Researcher: The target is the tail assembly chaperone E/41/14-like protein from Enterobacterales.

Target sequence: MSEQNENIVILEEPIKRGDTLITQIEIIKPNAGHLRGIGLAALANADVDALTVILPRITVPNLTTQDCKSLHLPDLIAMAGKVIGFLSPKSEQ

Starting minibinder: SPPSTEEITEAVLRAFREFLEKTDDPGFAVNVYFNLLRNLLRRGYLSAEQVRETEAEILRIAEERQ

Folding the sequences together gives this model.
């Protein structure tokens, strides 16, 4: 089994979706289409507005914009960390 | 209910440790997470004192990796 948990955020406050609870979210690596219309500098500085625009595009299951605006802030911060990790220039490890 | 400032700063430190594990450039990692803290300060989620305390902890974590 590979390490899939590096891109998975376990929500401290689950999100209700009908009869189910979303308890974890996978963040996928953004492509150019996901980044359309988003300032890369804003994302790299963890701008909350930029995060609420990109997260619906790169979350599995997909969050809505309203879900993102209502996120428990520690969960948003955890997701921001994953996004920043994908966007940061770094050595291959 | 809204999270405490401690919950917020703990989330920041947890994310920083995780990012630091992936990067070869601890100075870059520190800079990114200082910017995150400044965003939280600007939006009113943390006080200046809480930001300074968390920045100090980020530096201690970065030093401990050496």
């Amino acid at each position: 089994m590979s390490e899939q948990n590096e891109n998975i955020v376990i929500l401290e406050e689950p999100i209700k979706r009908g009869d189910t609870l979303i308890t974890q979210i996978e963040i996928i690596k953004p492509n150019a289409g996901h980044l359309r219309g988003i300032g890369l500098a804003a994302l790299a500085n963890a701008d909350v507005d930029a995060l609420t625009v990109i997260l619906p595009r790169i979350t599995v299951p997909n969050l809505t914009t309203q879900d993102c605006k209502s996120l428990h802030l520690p969960d948003l911060i955890a997701m921001a960390g994953k996004v920043i990790g994908f966007l940061s220039p770094k050595s291959e490890q | 209910s809204p999270p405490s400032t401690e919950e917020i700063t703990e989330a920041v430190l947890r994310a920083f440790r995780e990012f630091l594990e992936k990067t070869d450039d601890p100075g870059f990692a520190v800079n990114v997470y200082f910017n995150l803290l400044r965003n939280l300060l600007r939006r009113g989620y943390l006080s200046a004192e809480q930001v300074r305390e968390t920045e100090a902890e980020i530096l201690r974590i970065a030093e401990e990796r050496q």

Modeller: Every structure and effect on binding here is computed, not measured.

Researcher: The first trial makes P3E and E18K in the binder. P3, in a loop, rests against target H72 and P74, while E18, in helix 1, forms a salt bridge with target K82. What happens?

Modeller: This is expected to be a weaker binder than the start. E3 keeps those neighbours and hydrogen-bonds to target H72 and the L73 backbone, but K18 has no lasting partner. Reversing the charge near target K82 may outweigh the new bonds.

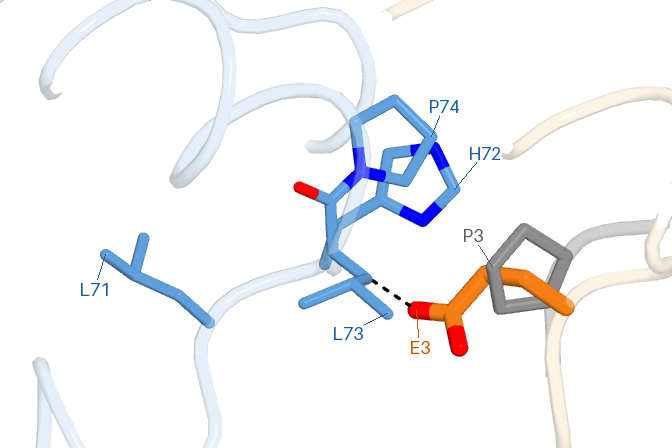
P3E beside target H72, L73 and P74, with the old side chain gray, the new one orange and target residues blue. Dashes in these pictures mark polar contacts in a single prediction; some don't hold up in repeat predictions, and the text doesn't count them.

Researcher: What about D24T, at a loop position with no stable target contact?

Modeller: Predicted binding is about the same. T24 meets target S91, apparently adding little.

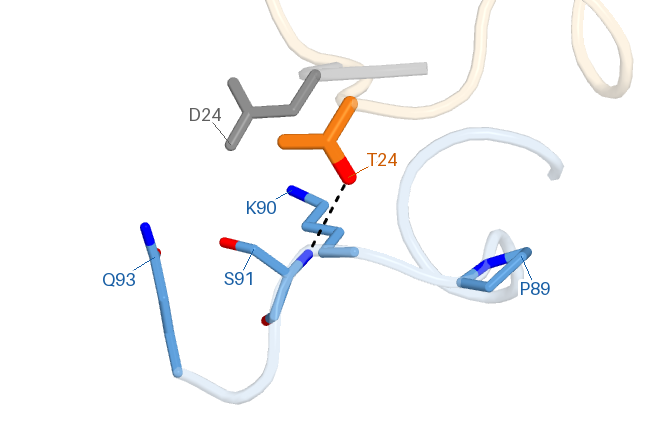
D24T with target P89, K90 and S91.

Researcher: Next come A11P and R43Y. A11, in helix 1, sits against target P74 and I77. R43, in helix 2, makes salt bridges to target D47 and D49 and touches V48.

Modeller: A much weaker binder is expected. No reliable bound arrangement emerges, so the new contacts are unknown. Proline may distort helix 1, though the two effects are not separated.

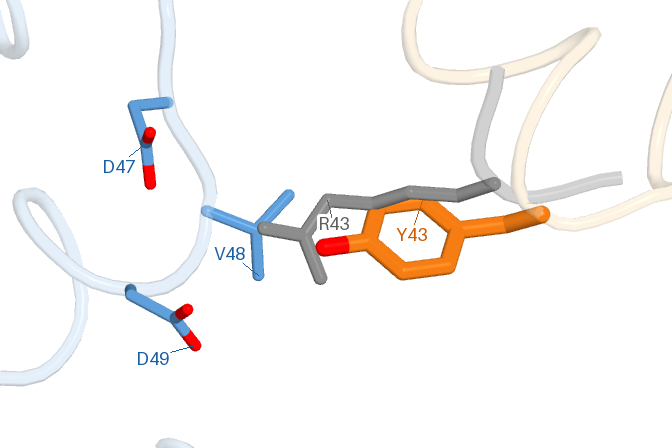
R43Y with target D47, V48 and D49.

Researcher: And L36G with N39S, in helix 2? L36 leans on target A46, and N39 hydrogen-bonds to that residue's backbone.

Modeller: The pair is expected to make a far weaker binder. Both smaller residues only graze target N45 and A46. They probably lack the reach, and glycine may also loosen the helix.

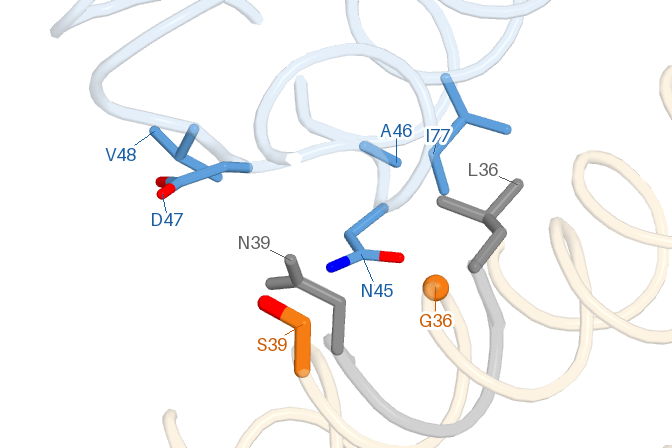
L36G and N39S with target N45, A46 and their neighbours.

Researcher: How does V12M fare? This helix 1 valine contacts target I77.

Modeller: It is expected to be a weaker binder. M12 still meets target I77, so the contacts leave the decline unexplained.

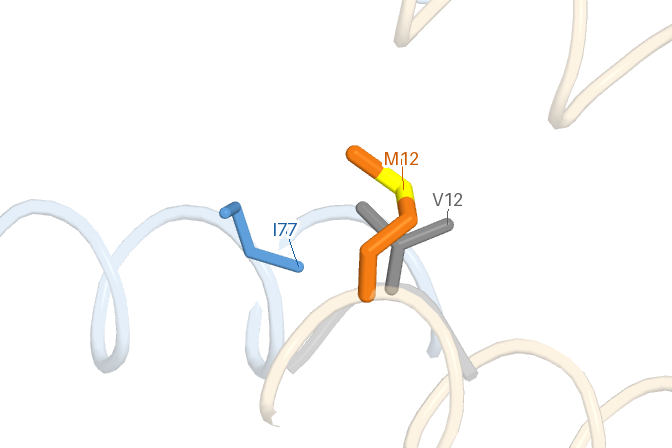
V12M with target I77.

Researcher: Y33A replaces a helix 2 tyrosine that only brushes target G81.

Modeller: The expectation is a weaker binder. A33 has no steady contact, although binder F28 now reaches target I84 and binder L36 reaches target I77. Perhaps the ring supports the binder's own fold.

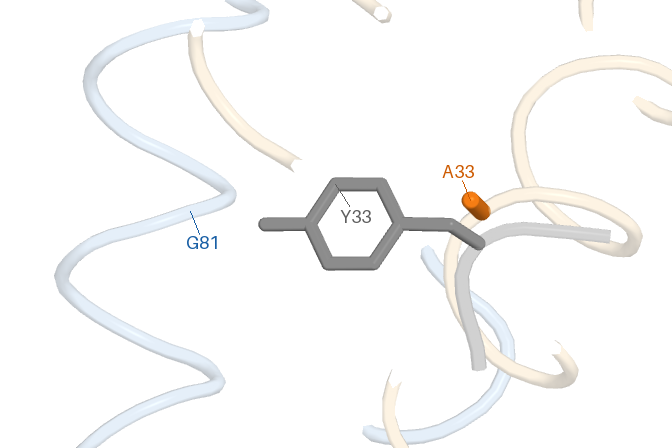
Y33A with target G81.

Researcher: What does A11F do, where alanine lies against target P74 and I77?

Modeller: It is expected to give a much weaker binder, with no dependable placement on the target. Phenylalanine is probably too bulky for a space that suits a methyl group.

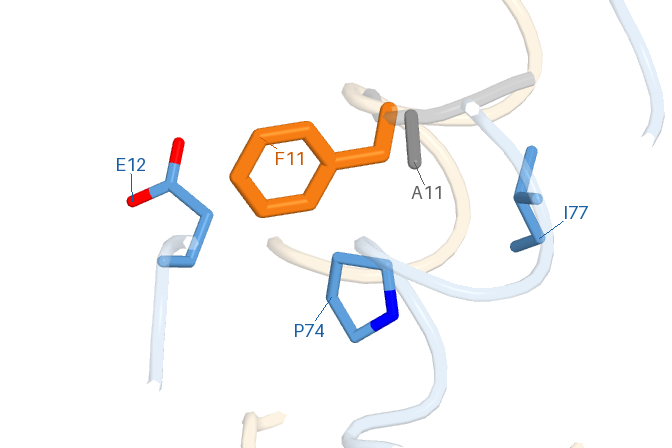
A11F with target E12, P74 and I77.

Researcher: Now L36I and R43F. The leucine touches target A46, and the arginine engages target D47, V48 and D49.

Modeller: An equally strong binder, roughly, is expected. I36 retains target A46, and F43 retains target V48 without the salt bridges. Those bridges seem dispensable here, though shifts elsewhere may compensate, including a hydrogen bond from binder K22 to the target E6 backbone.

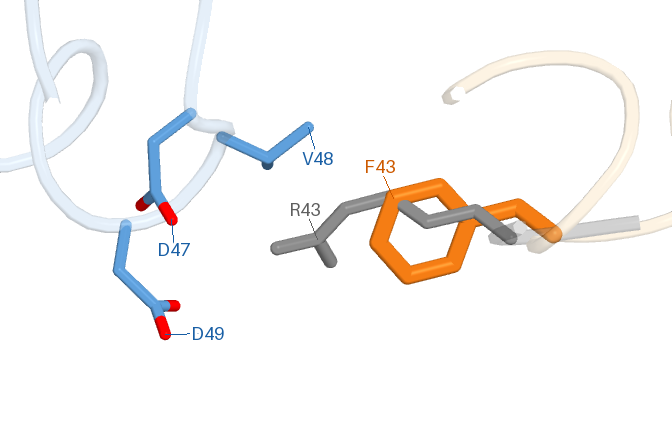
R43F with target D47, V48 and D49.

Researcher: And I8L, in helix 1, where isoleucine meets target L73?

Modeller: That is expected to be a weaker binder, even though L8 touches both target L73 and P74. The contacts do not explain it; isoleucine's shape may simply fit better.

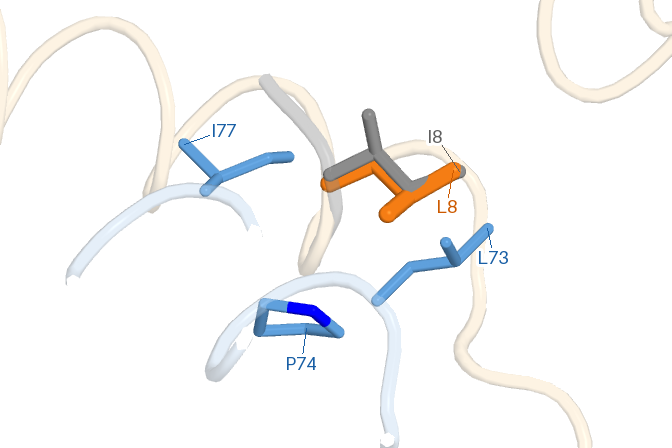
I8L with target L73, P74 and I77.

Researcher: E7Y and R14N come together in helix 1. E7 skims target P74, and R14 forms a salt bridge with target E12.

Modeller: A far weaker binder is expected. Y7 lies against target H72 and P74, which binder P3 gives up. N14 has no steady partner, and binder F19 loses target S88. Displacement by the ring, the lost charge pair or both could be responsible.

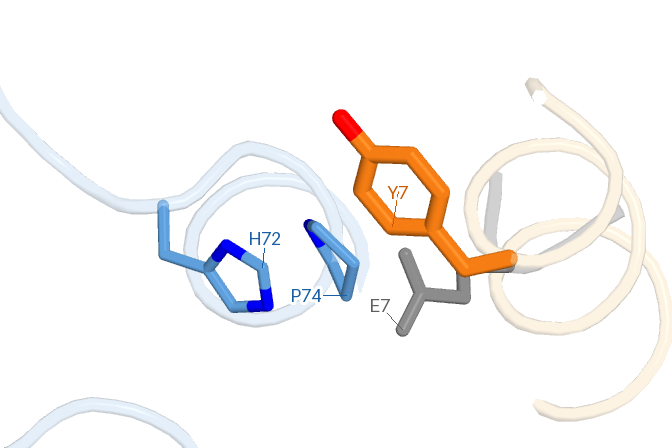
E7Y with target H72 and P74.

Researcher: What about E7T alone, from the same glancing contact with target P74?

Modeller: Expected binding is essentially unchanged. T7 still skims that proline, while binder P3 loses its contacts and binder R14 its bridge. Those losses alone therefore seem insufficient to explain the previous trial.

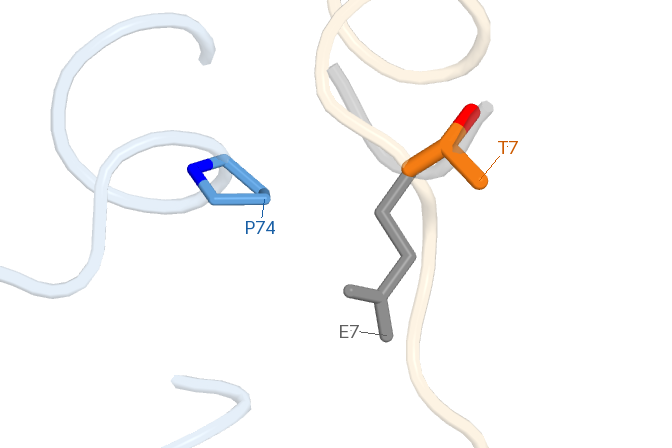
E7T with target P74.

Researcher: F28I changes a helix 2 ring that rests on target S88 and P89.

Modeller: This is expected to be a comparable binder. I28 makes no lasting contact, and binder N39 loses its bond to target A46, suggesting that neither the ring nor that bond is essential.

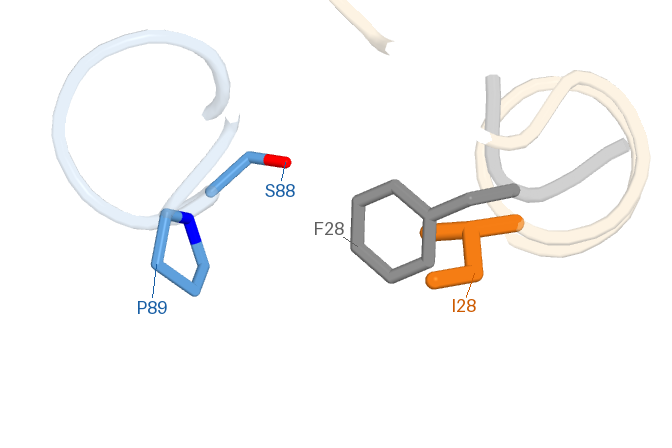
F28I with target S88 and P89.

Researcher: And Y33T with Y45F? Y33 brushes target G81, while Y45, in a loop, touches target L73.

Modeller: They are expected to yield a weaker binder, so the start remains the running best. F45 keeps target L73 and binder T23 gains a hydrogen bond to target S88, but T33 has no stable contact. Both trials removing Y33 fare worse, hinting that its ring matters, although Y45F could contribute.

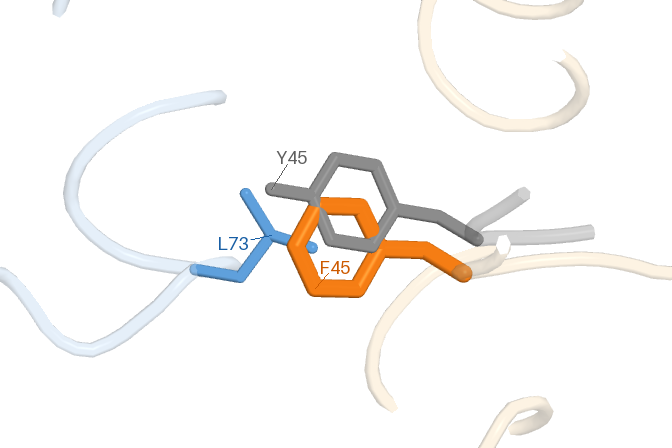
Y45F with target L73.

Researcher: Next is F19V, in helix 1. The phenylalanine lies across target I84, G85 and S88.

Modeller: This is expected to be a stronger binder and becomes the running best. V19 sits against target G81 and I84. Binder D24 gains a backbone-to-backbone hydrogen bond with target P89, which binder D25 also touches. Binder V32 reaches target A44, and binder K22 is no longer near the like charge of target K82. The smaller side chain probably lets the neighbouring loop settle closer.

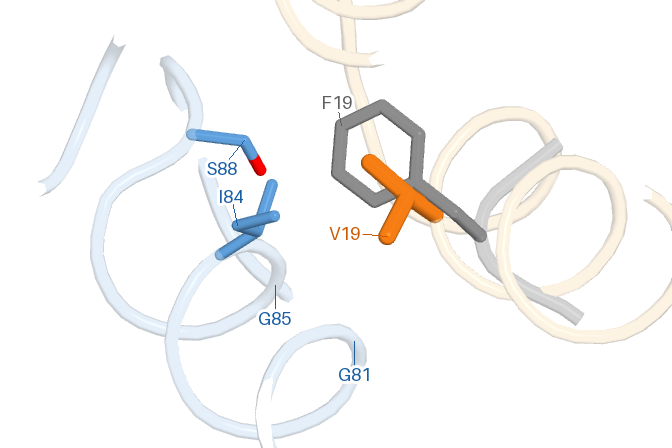
F19V with target G81, I84, G85 and S88.

Researcher: With V19 carried forward, what about A15G and L40R? A15, in helix 1, lightly touches target I77 and G81, and L40, in helix 2, contacts target L73.

Modeller: The result is expected to be a much weaker binder than the running best. Neither new residue holds a contact, binder N39 loses its bonds to the target backbone, and binder R43 leaves target V48. Glycine may destabilize the helix, and arginine likely suits the nonpolar patch poorly.

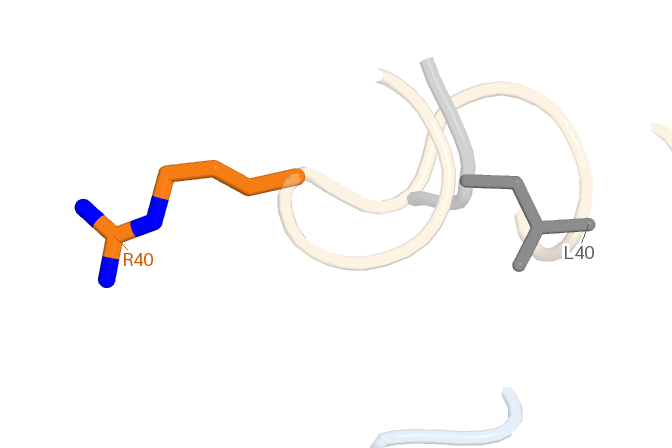
L40R, with the old binder laid onto the new pose and no target residue near enough to draw.

Researcher: V30I alters a helix 2 residue without a steady target contact.

Modeller: Little change in binding is expected. Binder D24 gains a hydrogen bond to the target S91 backbone, but I30 apparently stays outside the interface. The replacement is not kept.

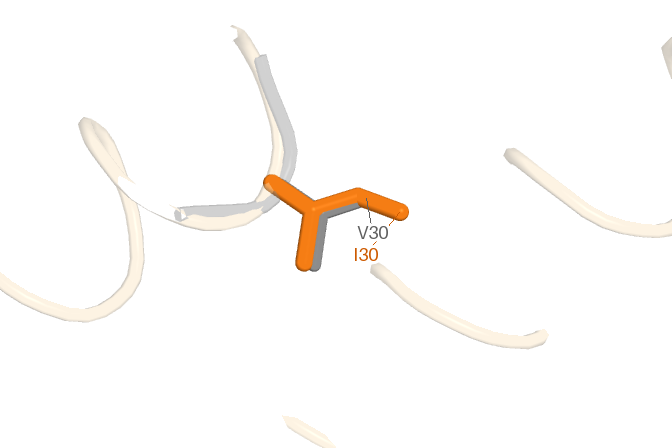
V30I, with no target residue near enough to draw.

Researcher: How about G27A with V32S, both in helix 2? G27 has no regular target partner, and V32 touches target A44 and I84.

Modeller: A stronger binder is expected, and both replacements join the running best. S32 keeps target I84 and hydrogen-bonds to the target A44 backbone, while A27 has no steady contact. Binder K22, T23 and D24 gain contacts with target E6, S88 and S91, respectively, and binder E7 is no longer near the like charge of target E12. Serine may satisfy a backbone group and alanine may steady the helix, but neither can be credited alone.

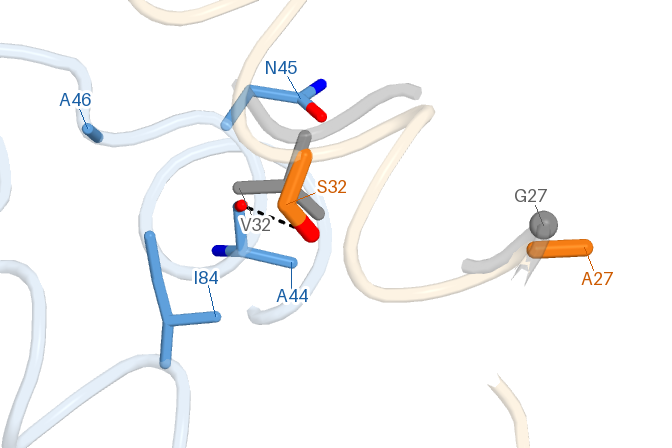
G27A and V32S with target A44, N45, A46 and I84.

Researcher: And K22R, in helix 1? The lysine lies against target E6 and forms a salt bridge with it.

Modeller: It is expected to be a similar binder, so lysine stays. R22 keeps the bridge, while binder R43 loses its own to target D49. Either positive side chain seems adequate.

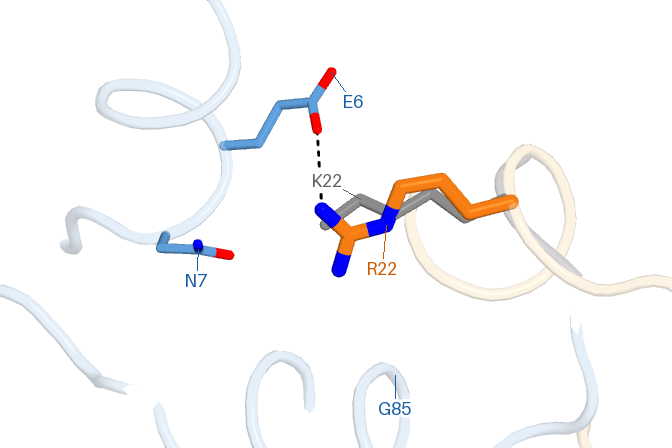
K22R with target E6, N7 and G85.

Researcher: Which design is best overall?

Modeller: The one carrying F19V, G27A and V32S, expected to be a far stronger binder than the start, with a confidently predicted interface: SPPSTEEITEAVLRAFREVLEKTDDPAFAVNSYFNLLRNLLRRGYLSAEQVRETEAEILRIAEERQ

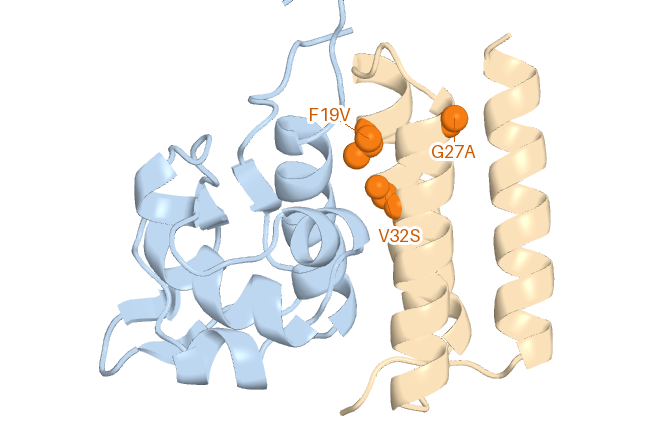
The final complex, with the target pale blue, the binder pale orange and side chains that differ from the start as orange spheres.

Researcher: What does this target want from a binder?

Modeller: The predictions favor a closely fitted, largely nonpolar face against target L73, P74 and I77, built from binder I8, A11, V12, L40 and Y45. Position 11 appears to need a small side chain, and even conservative replacements at 8 and 12 fare worse. Valine is favored over phenylalanine at 19, facing target G81 and I84, with the following loop hydrogen-bonding along target S88 to S91.

In helix 2, they favor keeping Y33. On the evidence of paired replacements, they also favor A27 with a small hydrogen-bonding serine at 32, the reach of L36 and N39 toward target N45 and A46, and, in helix 1, acidic E18 opposite target K82. Binder positions 22, 24, 28, 30 and 43 tolerate some change. The predictions argue against bulk at 11 and, less directly, against proline there, glycine at 15 or 36, a charge at 40, and E7Y combined with R14N.